# A nanobody against the DnaA helix-turn-helix

The starting design was a nanobody (VHH) that lay against a mostly helical face of its target, the helix-turn-helix of a DnaA protein from Hyphomicrobiales. Every structure and binding effect described here was computed, not measured.

Target sequence: MNRLNEDELYELSFRVCIAVVKESFNHIPVERIISPNHGEFDAYLARQIVLHLLVHEFGLVRTRIGKLIEVRRTALNASIRTIDNRLDDEDFAAQYRLWASRAKDLYLDKLAEAA

Starting nanobody: QVQLVESGGGSVQAGGSLRLSCAASGSISSFKAVAWFRQAPGKGREGVAVINNGPVLSDAVKGRFTISQDNAKNTLYLQMNSLKPEDTAMYYCAATTILISDSTRFNEENYYYWGQGTQVTVSS

Structure prediction before any mutation:
């Protein structure tokens, strides 16, 4: 049984997804993935992947994600749609599955450390 | 792109006082939380004080330290009184733009903006 409350689980899920995605975007500091500057297309893509993982792989509620990182519901939905479209590409889908698998493994490791 | 720069560190005798400052290059009021962390030699980094829903001090410094911010100057302060040798550490200014819970406000992993640190040495 995990010992974290719901807010702590959302925070952990976010940290884990950021850490895993950043491995593929190592040149981008985390704060730019969280809050991309205008024209930072790689940072925007990394952010969209993180948001997609949180919703679809971790099953987090969109309104709660929006509260956590101050993203509007429409921007969150657009980010999800963008990644859904990219998943039609087999190379992107393969990489996405690696991110998802690694994020879930790291999440479980972190939960075990908290117990 | 916000940068954090600490100043005010130095050496002081036990019982003395120091005031640390953290200058932000942008609006400090845009952060959801601002904090001071410290790292003593050979130890992990630990939370000292946070402003998220008002000021909160760690048990180790409660009653001796005060955290405050001046939004007009975009500066975070740590007033350190009654200093002890165990307060010797590198002190870091940190901030986050995510909403953090009260139970994790001292978890350094939730902070994504960090200064370079300023050394505080308290001799006995």
């Amino acid at each position: 049984m995990n010992r974290l409350n719901e807010d702590e689980l959302y925070e952990l899920s976010f940290r884990v997804c950021i850490a895993v995605v950043k491995e593929s975007f190592n040149h981008i500091p985390v704060e730019r993935i969280i809050s991309p500057n205008h024209g930072e297309f790689d940072a925007y893509l990394a952010r969209q992947i993180v948001l997609h993982l949180l919703v679809h792989e971790f099953g987090l509620v969109r309104t709660r994600i929006g509260k956590l990182i101050e993203v509007r519901r429409t921007a969150l939905n657009a980010s999800i749609r963008t990644i859904d479209n990219r998943l039609d590409d087999e190379d992107f889908a393969a990489q996405y599955r690696l991110w998802a698998s690694r994020a879930k493994d790291l999440y479980l490791d972190k939960l075990a450390e908290a117990a | 792109q916000v940068q954090l720069v600490e100043s005010g560190g130095g050496s002081v005798q036990a019982g003395g006082s120091l005031r640390l400052s953290c200058a932000a290059s942008g609006s400090i009021s845009s952060f959801k939380a601002v904090a001071w962390f410290r790292q003593a030699p050979g130890k992990g980094r630990e939370g000292v004080a946070v402003i998220n829903n008002g000021p909160v001090l760690s048990d180790a410094v409660k009653g001796r330290f005060t955290i405050s911010q001046d939004n007009a100057k975009n500066t975070l302060y740590l007033q350190m009184n009654s200093l002890k040798p165990e307060d010797t550490a590198m002190y870091y200014c940190a901030a986050t733009t995510i909403l953090i819970s009260d139970s994790t406000r001292f978890n350094e992993e939730n902070y994504y903006y960090w200064g370079q640190g300023t050394q505080v040495t308290v001799s006995s």

Residues are numbered sequentially along each chain, not by an antibody scheme. CDR3 supplied nearly all of the interface. Its Ile98 and Leu99 lay against target Phe14, Lys67 and Leu68, a polar stretch faced target Glu8, Glu11 and Arg15, and its Tyr112 and Tyr113 rested on target Val30, Glu31 and Ile34. From CDR1, Lys32 reached target Glu70.

## The glutamates facing CDR3 and CDR1

The first candidate carried S101I. Binder Ser101 had hydrogen-bonded to target Glu11 through both its backbone and its side chain. Predicted binding was far weaker than for the starting design, which remained the parent. No reliable pose emerged, but a bulky, branched side chain may have been hard to fit where the loop backbone came so close to Glu11.

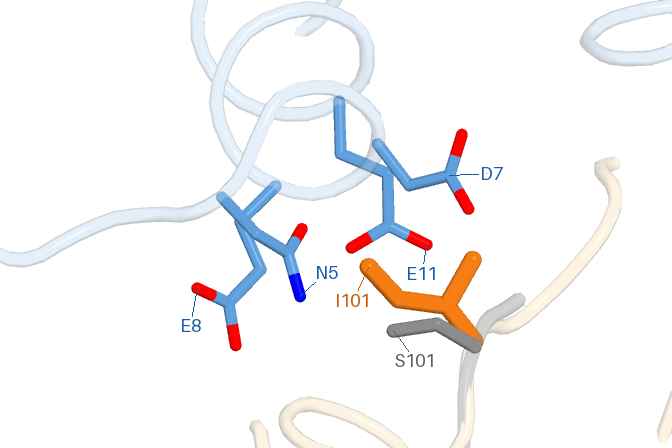
S101I near target Asp7, Glu8 and Glu11, with the old side chain in gray, the new one in orange and target residues in blue. Here and below, any dashes link polar atoms that lie close in one sampled model; the text goes by what most predictions agree on, which may be fewer bonds.

In CDR1, K32L replaced the lysine that lay against target Glu70 and formed a salt bridge with it. The change was predicted to diminish binding sharply, and the nanobody could not be placed with confidence. Leucine offers a hydrocarbon surface but no charge, so the lost ion pair was the likely cause.

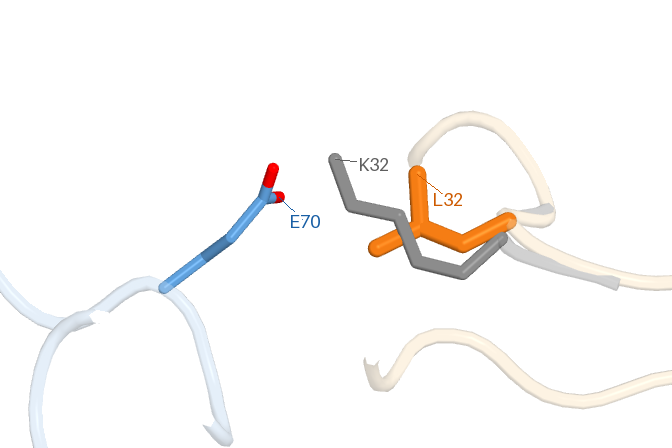
K32L overlaid on the parent's pose, beside target Glu70.

## Along CDR3, from the Leu68 patch to the tyrosines

L99I and I100N came together. Binder Leu99 had packed against target Lys67 and Leu68, with a main-chain hydrogen bond to the Leu68 backbone, while binder Ile100 only grazed target Glu11. By the model, this candidate was much less likely to bind, and its position was uncertain. Branching next to the backbone at 99 could have disturbed that bond, or the loop may have missed the nonpolar side chain at 100.

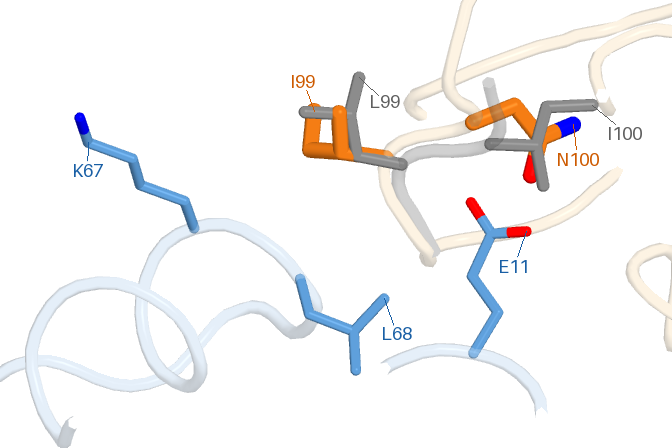
L99I and I100N with target Glu11, Lys67 and Leu68.

The next candidate combined T97S and T104A. Binder Thr97 had brushed target Ile34 and Ser35, whereas binder Thr104 sat against target Glu8 and Glu11 and hydrogen-bonded to the latter. The pair was predicted to be strongly deleterious and gave no dependable complex. Loss of the hydroxyl at 104 was a plausible reason, although Thr97 might also have helped shape the loop.

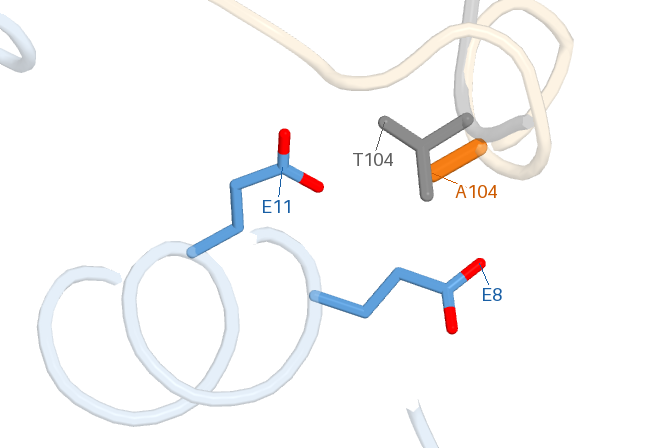
T104A beside target Glu8 and Glu11.

N107S and Y113S put serines in place of an asparagine that hardly reached target Arg15 and a tyrosine that leaned on target Glu31. Predicted binding was weaker. The new contacts could not be established, but removing a broad aromatic ring seemed more likely to matter than trimming the marginal asparagine.

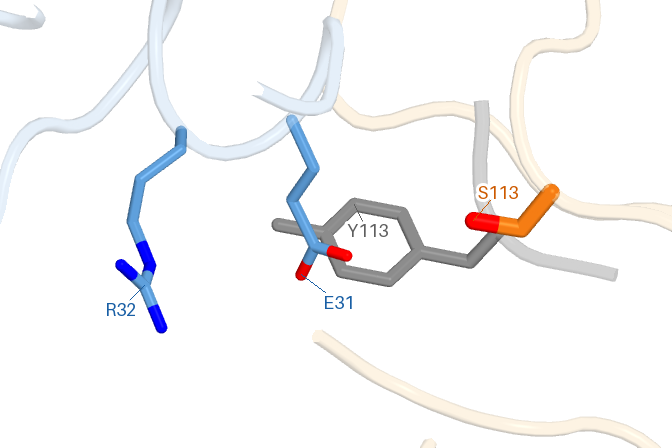
Y113S beside target Glu31 and Arg32.

L99D placed an acid where leucine had met target Lys67 and Leu68, and E109R replaced the glutamate that salt-bridged target Arg15. Together they were predicted to diminish binding greatly, leaving no convincing pose. The new arginine would be expected to repel Arg15, and a carboxylate is costly to bury beside a leucine, so either change could have been responsible.

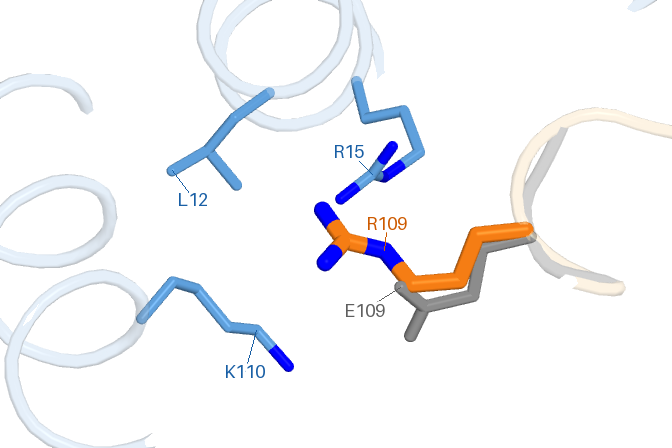
E109R superposed on the parent's pose, with target Leu12, Arg15 and Lys110.

I98S and Y113N exchanged two large side chains for small polar ones. Binder Ile98 had contacted target Phe14, and binder Tyr113 target Glu31. The model rated this candidate far less likely to bind and did not settle on an arrangement. It had probably lost packing at both ends of CDR3, in shares that could not be separated.

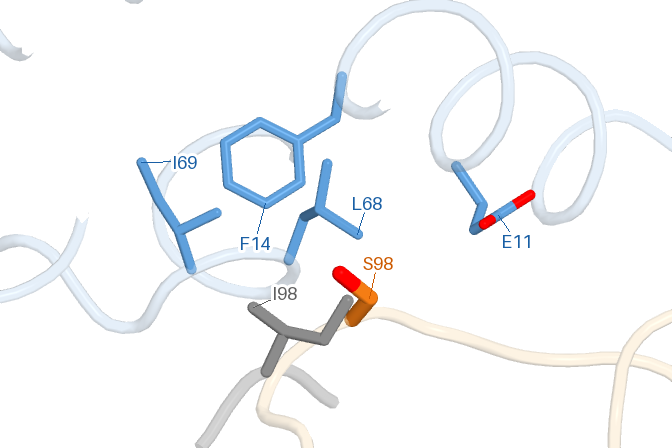
I98S among target Phe14, Leu68 and Ile69.

L99A and T104S shortened the leucine lying on target Lys67 and Leu68 and the threonine lying on target Glu8 and Glu11. Predicted binding was stronger, and this candidate became the parent. Binder Ala99 kept the backbone hydrogen bond and still touched Leu68, though no longer Lys67. Binder Ser104 gave up the threonine's packing but kept the bond to Glu11. This suggested that the hydrogen bonds mattered more than bulk at these sites, though neither change could be credited alone.

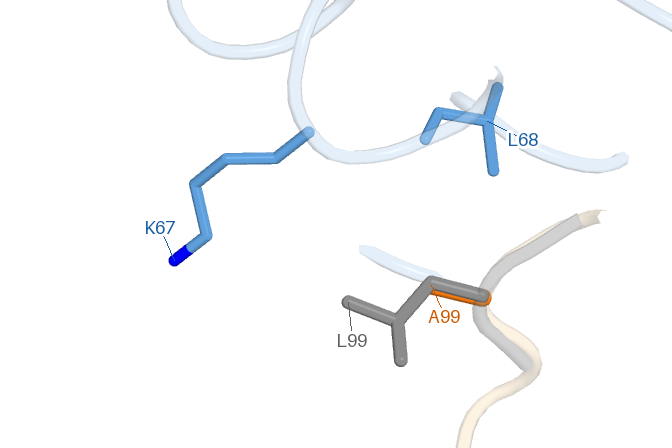
L99A beside target Lys67 and Leu68.

## Around Glu11, Phe14 and Arg15

S101E and N110Q were made on the new parent. There, binder Ser101 touched target Asp7 as well as bonding to Glu11, and binder Asn110 hydrogen-bonded to target Glu11 and Arg15. The combination was predicted to be highly deleterious, with no trustworthy pose. A glutamate at 101 would bring both bulk and negative charge into an acidic patch, and the longer amide at 110 may have overshot its partners.

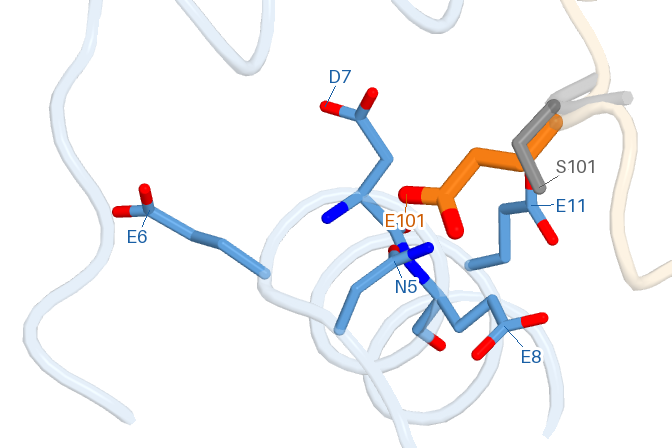
S101E laid onto the parent's pose, near target Glu6, Asp7, Glu8 and Glu11.

Next came N53K, in CDR2, with I98L. Binder Asn53 had no persistent contact with the target, and binder Ile98 now packed against target Phe14 and Leu68. The pair was predicted to boost binding, and both changes were carried forward. Leu98 met the same target residues, while Lys53 again made no lasting contact, so the contacts did not explain the gain. Leucine may have fitted the patch better, or the added positive charge may have suited an acidic surface from a distance.

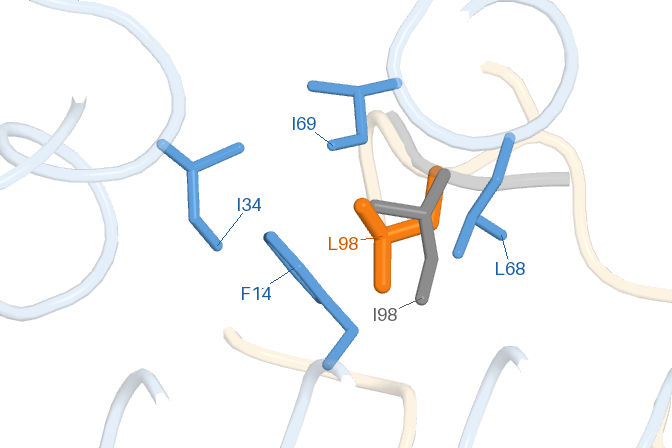
I98L with target Phe14, Ile34, Leu68 and Ile69.

N107L and Y112W altered the asparagine at the fringe of target Arg15 and the tyrosine resting on target Val30 and Ile34. Predicted binding fell far below the parent's, and the complex was poorly defined. Tryptophan may have been too large for the tyrosine's site, or leucine may have been a poor neighbor for the charged arginine.

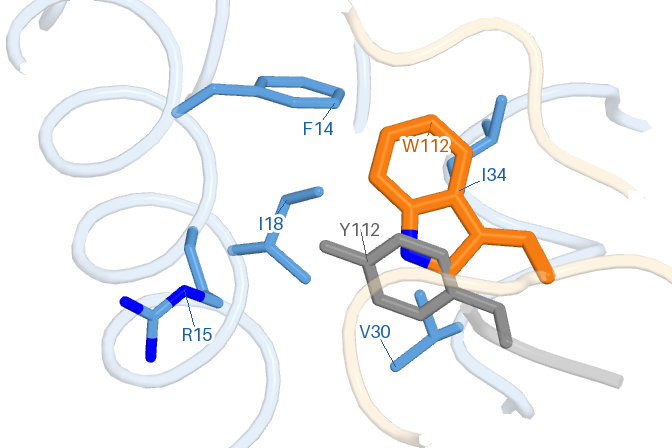
Y112W among target Phe14, Ile18, Val30 and Ile34.

S104K, on its own, replaced the serine that hydrogen-bonded to target Glu11. By the model, the nanobody became much less likely to bind. Lysine might seem a natural partner for nearby glutamates, but no secure pose was found. The site probably needed a short hydrogen-bond donor and had little room for a long chain, even one of complementary charge.

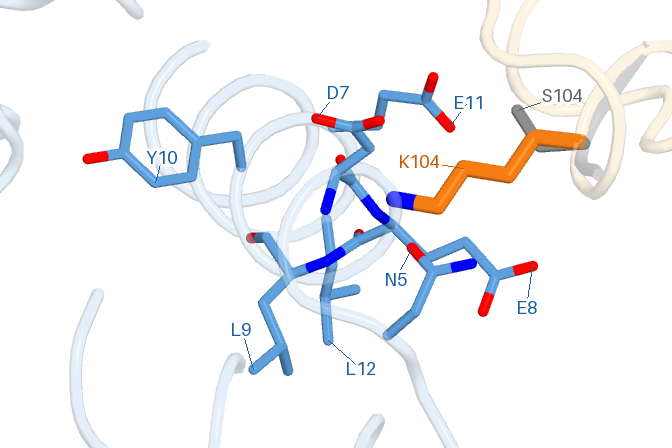
S104K overlaid on the parent's pose, with target Asp7, Glu8, Glu11 and Leu12.

S103R was paired with E109T. Binder Ser103 had hydrogen-bonded to target Asn5 and Glu8, and binder Glu109 had lain along target Arg15 in a salt bridge. These changes were predicted to diminish binding severely, and no new contacts could be assigned. Threonine cannot form that salt bridge, and arginine may have crowded the serine's site. Both replacements of Glu109 had fared badly, though each came with another change.

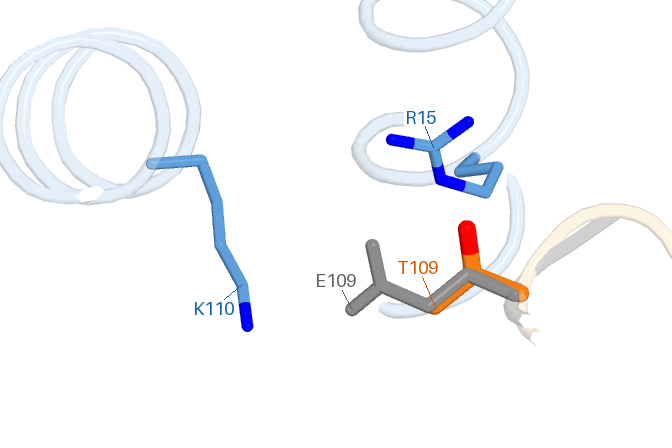
E109T superposed on the parent's pose, near target Arg15 and Lys110.

## The stretch of CDR3 between Leu68 and Glu11

A99L and S104T restored the starting residues where the binder's alanine met target Leu68 and its serine bonded to target Glu11. Predicted binding was far weaker, and the pose became uncertain, even though the starting design had accommodated both residues. The smaller pair was thus also favored with Lys53 and Leu98 present, perhaps because it let the loop settle more closely.

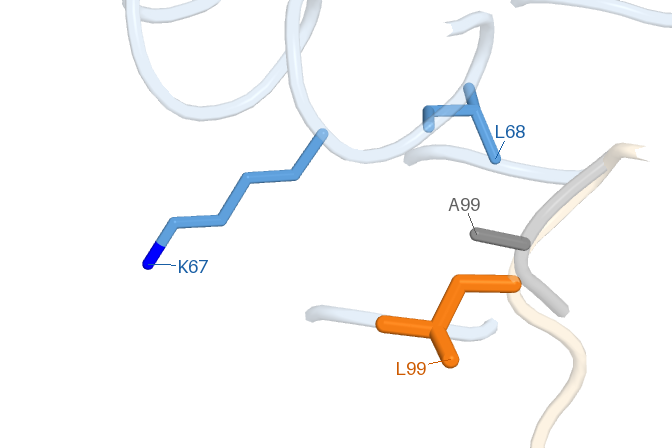
A99L beside target Lys67 and Leu68.

S101A removed the hydroxyl from a serine that touched target Asp7 and bonded to target Glu11 through backbone and side chain. The change was predicted to be beneficial, and the candidate became the parent. Binder Ala101 kept the Asp7 contact and the backbone bond, losing only the side-chain bond. Taken with the isoleucine and glutamate candidates, this suggested that small size mattered here more than the hydroxyl, whose bond may not have repaid the cost of shedding water.

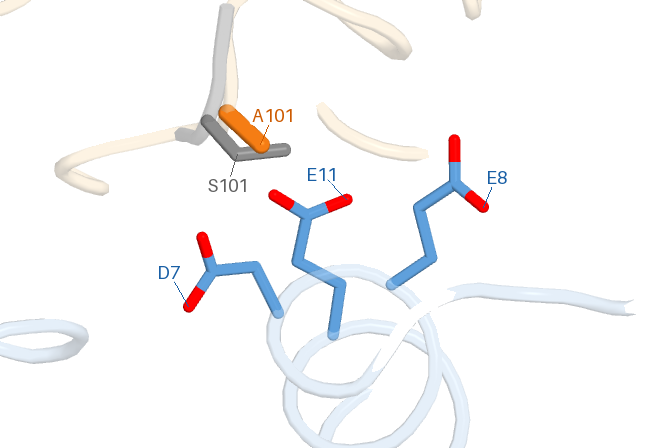
S101A with target Asp7, Glu8 and Glu11.

S104F put an aromatic ring in place of the serine hydroxyl bonded to target Glu11. The model judged this candidate far less likely to bind and could not position it reliably. Phenylalanine probably combined crowding with loss of the hydrogen bond, in keeping with the other residues tried at this position.

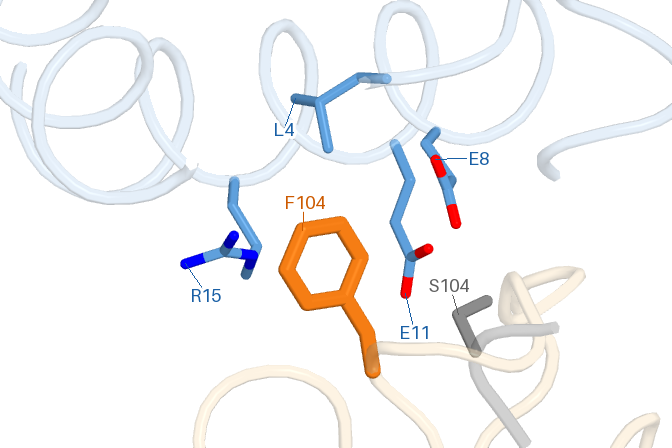
S104F among target Leu4, Glu8, Glu11 and Arg15.

## The interface as a whole

The best design was the S101A candidate, which carried N53K, I98L, L99A, S101A and T104S. Its predicted binding was far stronger than that of the starting design, although confidence in the modelled interface was only moderate.

Final nanobody: QVQLVESGGGSVQAGGSLRLSCAASGSISSFKAVAWFRQAPGKGREGVAVINKGPVLSDAVKGRFTISQDNAKNTLYLQMNSLKPEDTAMYYCAATTLAIADSSRFNEENYYYWGQGTQVTVSS

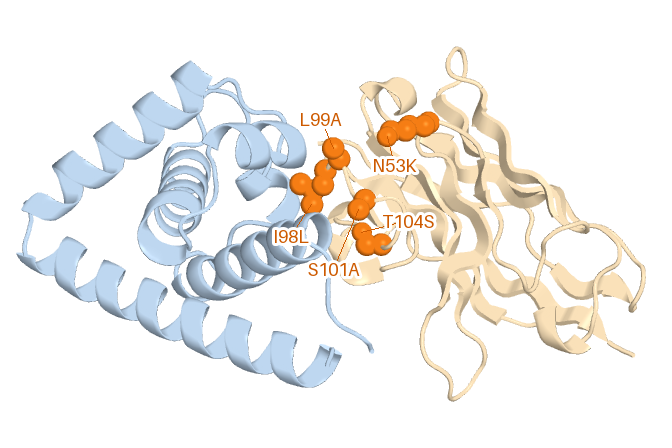
The final complex, with the target in pale blue, the binder in pale orange and the side chains that differ from the start as orange spheres.

The predictions favored an aliphatic anchor at binder position 98, where leucine packed against target Phe14, Leu68 and Ile69. Beyond it they favored small residues. Binder Ala99 and Ala101 bonded through their backbones to target Leu68 and Glu11, respectively, and Ile100 between them rested on Glu11. Short polar side chains suited the acidic patch, with binder Ser103 bonding to target Asn5 and Glu8, binder Ser104 to target Glu11, and binder Asn110 to target Glu11 and Arg15.

Around this core, the favored design kept salt bridges from binder Lys32 to target Glu70 and from binder Glu109 to target Arg15. Its Tyr112 and Tyr113 covered target Val30, Glu31 and Ile34, and its framework Gln1 touched target Arg32.

The clearest things to avoid, each tested alone, were bulky side chains at binder positions 101 and 104 and loss of the lysine at 32. Paired changes argued more tentatively against acids at 99 or 101, a small polar residue at 98, and replacing Glu109 or either tyrosine. Overall, the predictions favored a binder that kept its charge pairs and nonpolar anchors and used small side chains wherever CDR3 ran close to the target.